Client: Which surface does this nanobody cover on its target, a thermonuclease family protein from Heliobacterium?
Target sequence: MFVNYTYNAKVTRVIDGDTFEAEVDLGFHVIIKERFRLYGLNAPEIHGEDKARGERSKQWLARRLEGQVVTVNSVRKEKYGRWLAVVNAAGKNVNDEMVAEGLAVNYMLGK
Starting nanobody: QVQLQESGGGLVQAGGSLRLSCAASGSDGVILQMGWYRQAPGKQRELVAAIDFFGRTAYANSVKGRFTISRDNAANTVYLQMNSLKPEDTAVYYCNVIDYGDDGPITEYWGQGTQVTVSS

Co-folded model of the target and the binder:
Amino acid sequence: MFVNYTYNAKVTRVIDGDTFEAEVDLGFHVIIKERFRLYGLNAPEIHGEDKARGERSKQWLARRLEGQVVTVNSVRKEKYGRWLAVVNAAGKNVNDEMVAEGLAVNYMLGK
Amino acid sequence: QVQLQESGGGLVQAGGSLRLSCAASGSDGVILQMGWYRQAPGKQRELVAAIDFFGRTAYANSVKGRFTISRDNAANTVYLQMNSLKPEDTAVYYCNVIDYGDDGPITEYWGQGTQVTVSS
Repeated sequence: MFVNYTYNAKVTRVIDGDTFEAEVDLGFHVIIKERFRLYGLNAPEIHGEDKARGERSKQWLARRLEGQVVTVNSVRKEKYGRWLAVVNAAGKNVNDEMVAEGLAVNYMLGK
Repeated sequence: QVQLQESGGGLVQAGGSLRLSCAASGSDGVILQMGWYRQAPGKQRELVAAIDFFGRTAYANSVKGRFTISRDNAANTVYLQMNSLKPEDTAVYYCNVIDYGDDGPITEYWGQGTQVTVSS
């Protein structure tokens, strides 16, 4: 049996085209700061040979998310790092939006 | 290293049914997607069905309405119920798994394949 969780989170900083930081509202006046990776996609790297495409994806995601309250549906935390999550903003699945805009590649369903 | 154990293939008459199973073991992380591809002689390997961690599914158009994919996340096992089988479903069926490792690597694994043969 798997368990997933949905939280409201205020996005504070987009790190690259598939990674961001957010303040997660756990209720009862408890806020935690966590790092998230977008489930099921890879965005171009913001360093090295594909820098221009990586920066475009990062800037789009920052414009879409920074300062916004989103919902995150988490899968699991990496051992020392990010939570893998689906992100919804204003009723739209942002993971799917990035793929539809050509800003990331879906490594999962229908690949 | 993830290991895949496939079962359930064989010979069946057209109109019949088979159920394929694939159990994954050895993941130190979470298996994000499980699915089935098939390859007939002289053809490219094609997606049959896939199911992700959240239960979202994808099917090849040629199998929609006849095949149903499901998974048991606790057992890391995927099932393909194949109904109303046709001779054109004859192929080697391969289990496919996408694993998200404990350190964050995304790794794809393939089964050895199981033969499904549908006779007229």

Consultant: At the outset it covers a patch formed by the target's Tyr39, the stretch from Asn73 to Lys79, and the loop from Tyr107 to Lys111, mixing hydrophobic and charged side chains. Numbering runs sequentially along each chain, not by an antibody scheme. All structures and outcomes here come from computation, and none from an assay. Each variant is compared with the reference, the best design so far.

Client: What do p.Phe54Leu in CDR2 and p.Ile106Phe in CDR3 do together?

Consultant: They are predicted to destabilize the complex. In the reference, the binder's Phe54 rests against the target's Asn4, Tyr39, Asn73, Val75 and Val86, and its Ile106 against Tyr107. The variant has no reliable placement, so neither swap can be singled out.

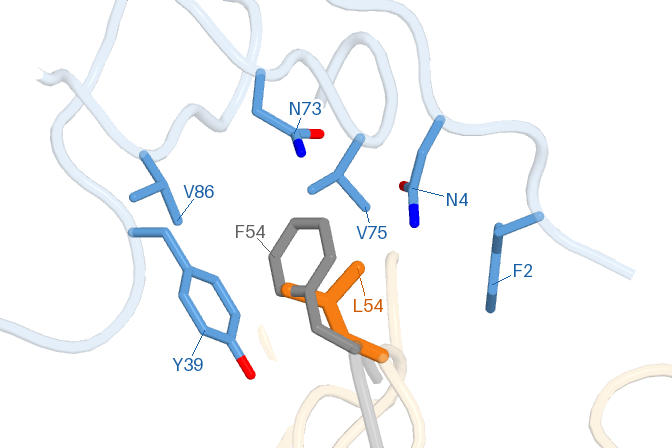
The p.Phe54Leu swap near target Tyr39, Asn73, Val75 and Val86, with the old side chain gray, the new one orange and target residues blue. Here and below, any dashes link polar atoms that lie close in one sampled model; the description keeps to bonds found in a majority of the models.

Client: And p.Asp102Gln, in CDR3?

Consultant: A large destabilization is predicted. Asp102 forms a salt bridge with the target's Arg76 and a backbone hydrogen bond with Lys79. The variant's pose is uncertain, but losing the negative charge is a plausible cause.

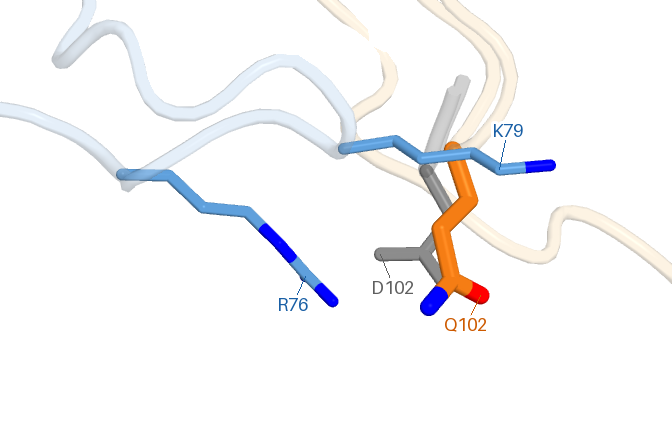
The p.Asp102Gln swap with target Arg76 and Lys79.

Client: What about p.Phe53Asn in CDR2 with p.Gly104Tyr in CDR3?

Consultant: This pair is expected to destabilize the complex. Phe53 lies against the target's Phe2, Tyr39 and Val75, while Gly104 only grazes Arg37 and Glu78. No trustworthy pose emerges; lost hydrophobic contact or added bulk could be responsible.

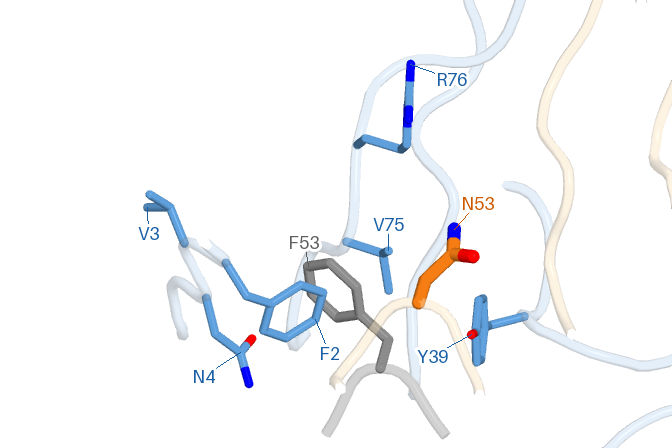
The p.Phe53Asn swap near target Phe2, Tyr39 and Val75.

Client: How does p.Gly29Ser in CDR1 fare with p.Ile98Thr in CDR3?

Consultant: It is predicted to stabilize the complex greatly, and this variant becomes the reference. Ser29, like the glycine, just brushes the target's Arg76. Thr98 gives up isoleucine's contacts with Tyr107 and Met108 and finds no lasting replacement.

The binder shifts: its Val30 gains a backbone hydrogen bond to Arg76, its Leu32 meets that same arginine, and its framework Leu47 reaches Gly110. Its Leu32 and Gln33 leave Met108, and Gln33 loses a hydrogen bond to Leu109. The benefit may come from this reseating, but neither swap can be credited alone.

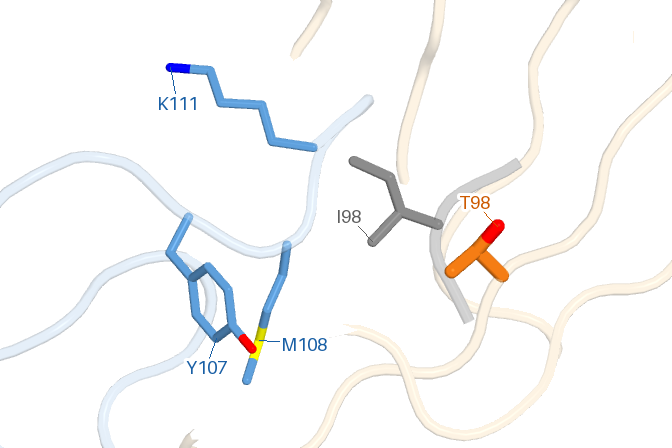
The p.Ile98Thr swap with target Tyr107, Met108 and Lys111.

Client: Staying in CDR3, what of p.Asp103Thr with p.Pro105Lys?

Consultant: The prediction is a less stable complex. Both original residues only skim the target's Tyr107. Thr103 brushes Tyr80, while Lys105 forms salt bridges with Asp18 and Glu45 but sits near the like-charged Arg37. The binder moves and its Asp52 loses a hydrogen bond to the target's Tyr39, so the new charge pairs may come at too high a price.

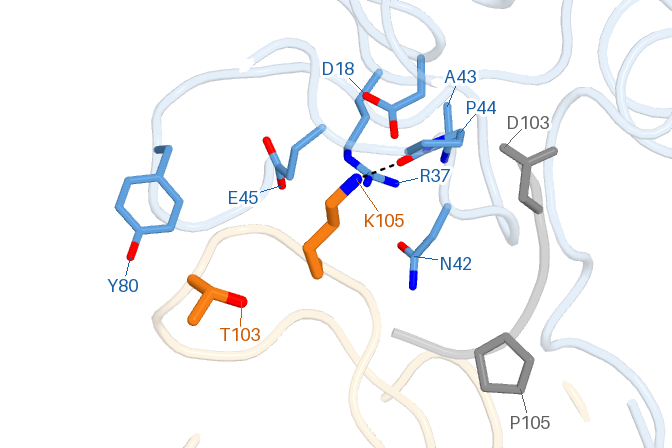
The p.Pro105Lys and p.Asp103Thr swaps near target Asp18, Arg37, Glu45 and Tyr80, with the old binder laid onto the new pose.

Client: Does p.Ala58Met in CDR2 change anything?

Consultant: It is predicted to destabilize the complex severely. Ala58 nestles against the target's Leu109, whereas methionine contacts Met108 in a shifted pose. The binder's Ala50 leaves Leu109, and its Arg56 loses a hydrogen bond to the Tyr107 backbone. A small side chain probably lets this face sit close.

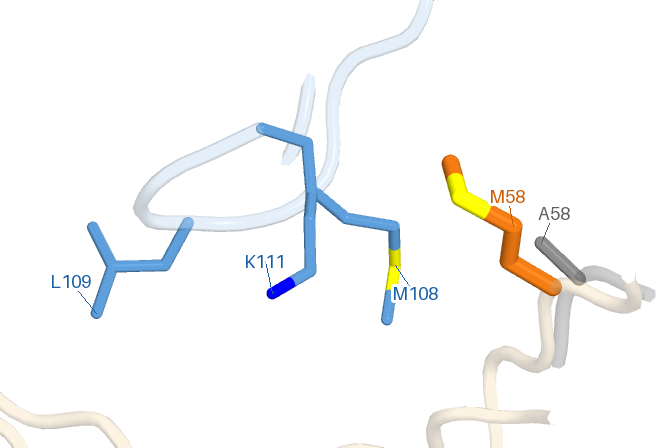
The p.Ala58Met swap with target Met108, Leu109 and Lys111.

Client: What happens with p.Ser29Glu and p.Leu32His, both in CDR1?

Consultant: Predicted stability falls sharply. Ser29 is marginal to the interface, but Leu32 leans on the target's Tyr39 and Arg76. A polar histidine may suit that spot poorly, though the variant cannot be placed reliably and the glutamate could also contribute.

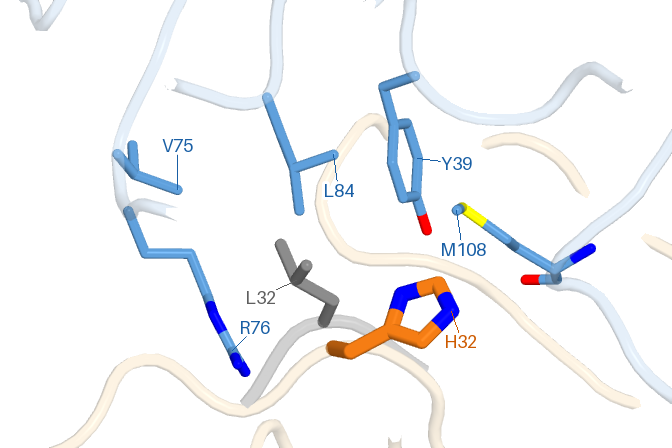
The p.Leu32His swap near target Tyr39 and Arg76, with the variant laid onto the earlier pose.

Client: And p.Asp52Met in CDR2 alongside p.Pro105Asn?

Consultant: Together they are predicted to destabilize the complex. Asp52 lies against the target's Tyr39 and hydrogen-bonds to it. The binder adopts a different pose, with Met52 against Met108 and Asn105 against Asn42 instead of near Tyr107. Losing the tyrosine bond may matter, as may losing proline's rigidity.

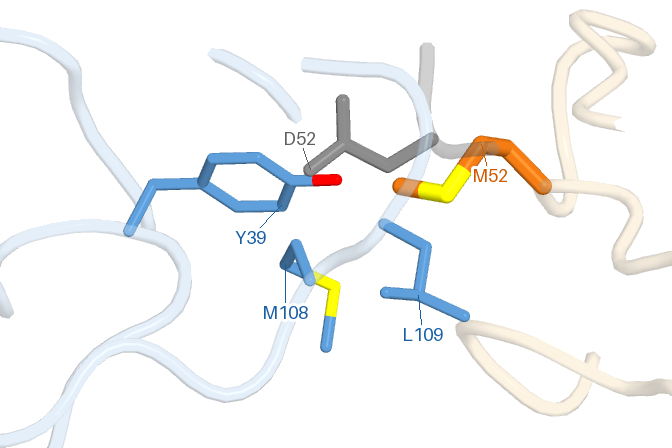
The p.Asp52Met swap with target Tyr39, Met108 and Leu109.

Client: What about p.Thr57Ser, in CDR2?

Consultant: Predicted stability is essentially unchanged, and the reference stays. Either residue only grazes the target's Leu109, so threonine's methyl group seems to add little.

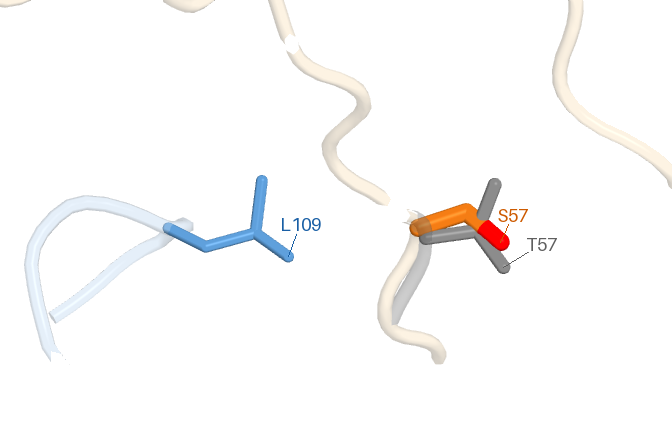
The p.Thr57Ser swap with target Leu109.

Client: How does p.Phe54Tyr do?

Consultant: This swap is predicted to stabilize the complex, and it joins the reference. The ring keeps its contacts with the target's Tyr39, Asn73 and Val86, and the residue now also hydrogen-bonds to Asn73. A hydroxyl likely suits this site because a polar amide borders the hydrophobic surface.

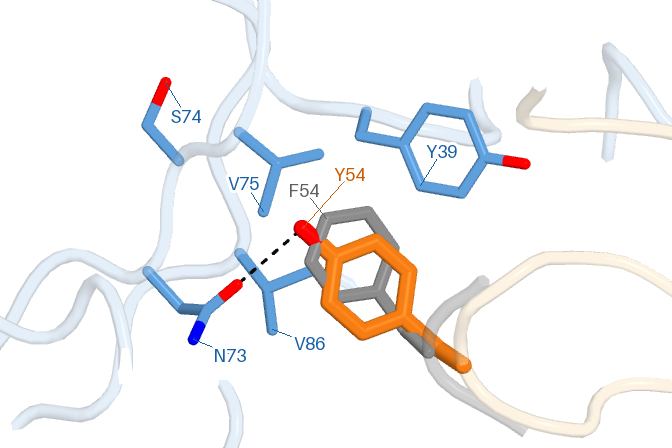
The p.Phe54Tyr swap near target Tyr39, Asn73 and Val86.

Client: And p.Tyr54Ile at the same position?

Consultant: The complex is predicted to be far less stable. Isoleucine abandons the target's Tyr39, Asn73 and Val86 and touches Phe2 instead. Elsewhere, the binder's Leu32 leaves Tyr39, and its Tyr100 and Asp102 lose hydrogen bonds. A branched aliphatic side chain apparently cannot stand in for a flat ring.

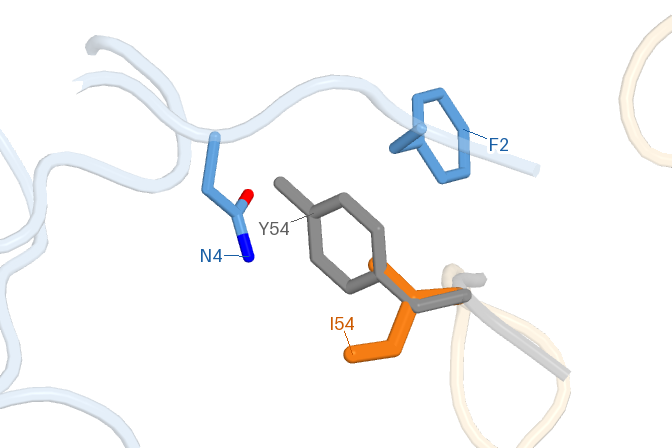
The p.Tyr54Ile swap with target Phe2 and Asn4, with the old binder laid onto the new pose.

Client: What follows from p.Ile51Glu with p.Asp52Val, neighbors in CDR2?

Consultant: They are predicted to destabilize the complex heavily, and no dependable pose results. Ile51 has only slight contact with the target's Leu109, but a charge there might disturb the nanobody's own fold. Valine, meanwhile, cannot reproduce aspartate's hydrogen bond to Tyr39.

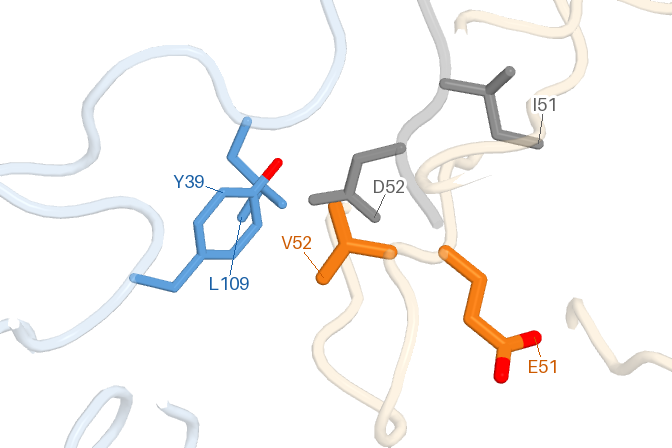
The p.Asp52Val and p.Ile51Glu swaps with target Tyr39 and Leu109.

Client: Suppose CDR3 takes p.Asp99Trp and p.Ile106Trp?

Consultant: The expected result is strong destabilization. In the reference, Asp99 pairs with the target's Arg76 and Ile106 rests on Lys79. Tryptophans remove that charge pair and add bulk, but without a credible pose, which matters more is unclear.

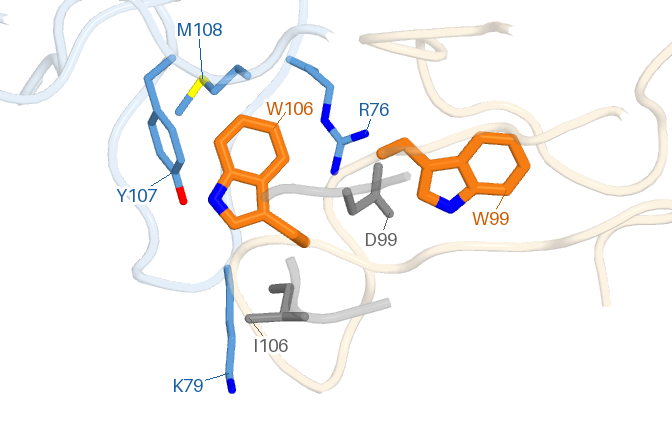
The p.Ile106Trp and p.Asp99Trp swaps near target Arg76 and Lys79, with the variant laid onto the earlier pose.

Client: What does p.Gly101Asp do in that loop?

Consultant: It is predicted to destabilize the complex markedly. Gly101 hydrogen-bonds through its backbone to the target's Tyr107. Aspartate instead forms a salt bridge with Lys79, close to the like-charged Glu78. The binder's Tyr100 and Asp102 also lose hydrogen bonds to Gly110 and Asn42, suggesting that the loop needs glycine's compactness or flexibility.

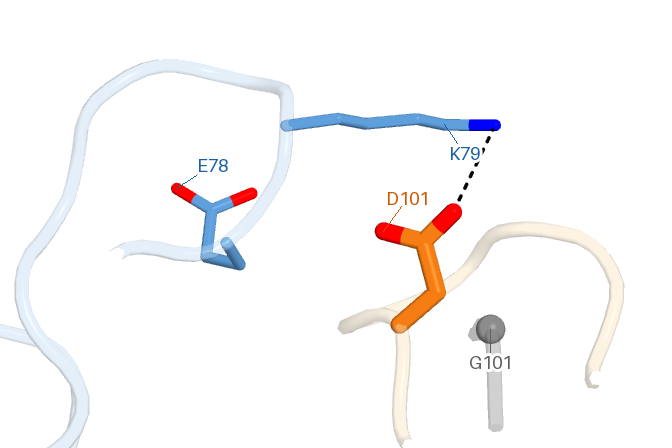
The p.Gly101Asp swap with target Glu78 and Lys79, with the old binder laid onto the new pose.

Client: And p.Asp52Gly combined with p.Tyr100Val in CDR3?

Consultant: Here the prediction is a steep loss of stability. Tyr100 spreads across the target's Tyr107, Met108 and Lys111 and hydrogen-bonds to the Gly110 backbone. Valine is probably too short for that, and glycine removes the side chain that bonds to Tyr39. The pose is uncertain, and the effects cannot be separated.

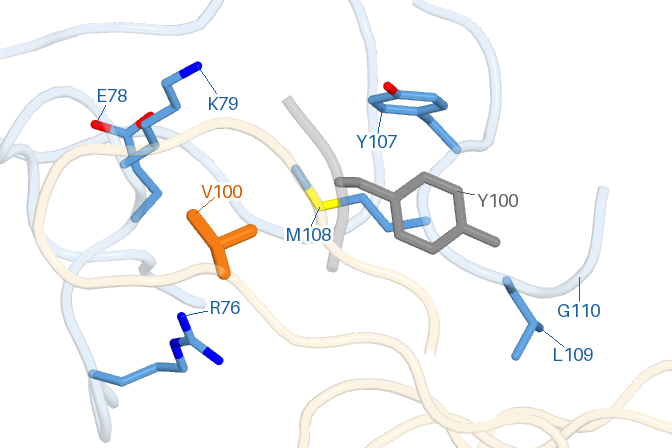
The p.Tyr100Val swap near target Tyr107, Met108 and Gly110, with the variant laid onto the earlier pose.

Client: How about p.Asp102Thr?

Consultant: This too is predicted to destabilize the complex greatly. In the current reference, Asp102 forms salt bridges with the target's Arg37 and Arg82, plus a backbone hydrogen bond with Asn42. Threonine holds no persistent contact, and the binder shifts, losing contacts with Leu109 and Gly110. As with glutamine, the missing charge is the likely reason.

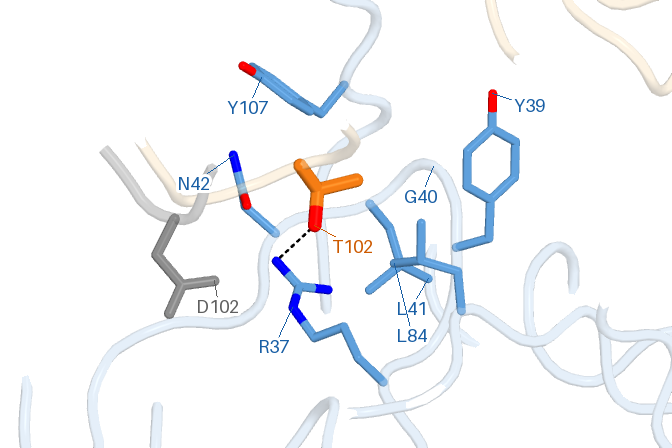
The p.Asp102Thr swap near target Arg37 and Asn42, with the old binder laid onto the new pose.

Client: What comes of p.Asp52Trp with p.Thr57Tyr?

Consultant: Much lower stability is predicted, with no convincing placement. Large rings replace both the aspartate bonded to the target's Tyr39 and the threonine beside Leu109. Crowding is possible, though either swap could be responsible.

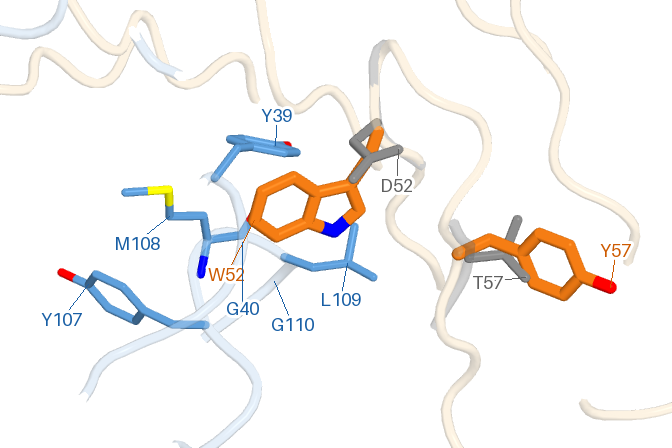
The p.Asp52Trp and p.Thr57Tyr swaps near target Tyr39 and Leu109, with the variant laid onto the earlier pose.

Client: Which design comes out best overall?

Consultant: The one carrying p.Gly29Ser, p.Ile98Thr and p.Phe54Tyr. Its complex is predicted to be far more stable than the starting one, although the modelled interface is only moderately certain.
Final nanobody: QVQLQESGGGLVQAGGSLRLSCAASGSDSVILQMGWYRQAPGKQRELVAAIDFYGRTAYANSVKGRFTISRDNAANTVYLQMNSLKPEDTAVYYCNVTDYGDDGPITEYWGQGTQVTVSS

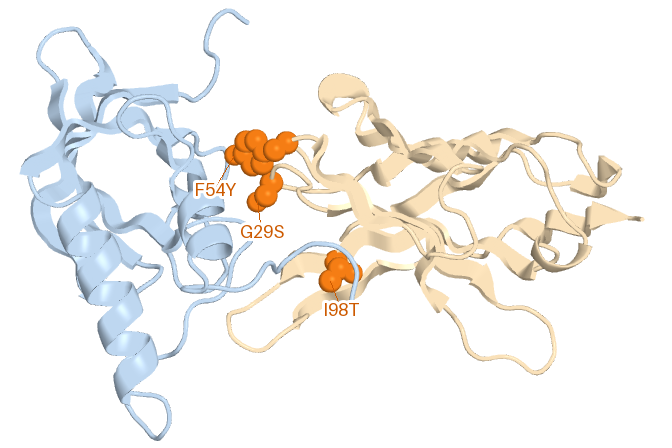
The whole final complex, with the target pale blue, the binder pale orange and side chains that differ from the start as orange spheres.

Client: So what does this target want from a binder?

Consultant: The predictions favor an aromatic ring at binder position 54, preferably tyrosine, against the target's Tyr39, Asn73 and Val86. They favor aspartate at 102 facing Arg37 and Arg82, glycine at 101 beside Tyr107, and a small residue at 58 against Leu109. Position 57 accepts serine or threonine.

Paired swaps give less certain support for keeping the binder's Asp52 and Leu32 on Tyr39, Phe53 on Val75, Asp99 opposite Arg76, and Tyr100 along the loop from Tyr107 to Lys111. Ser29 and Thr98 are favored as a pair.

The predictions argue against removing the ring at 54, neutralizing 102, enlarging 58 or 101, and adding salt bridges that displace existing hydrogen bonds.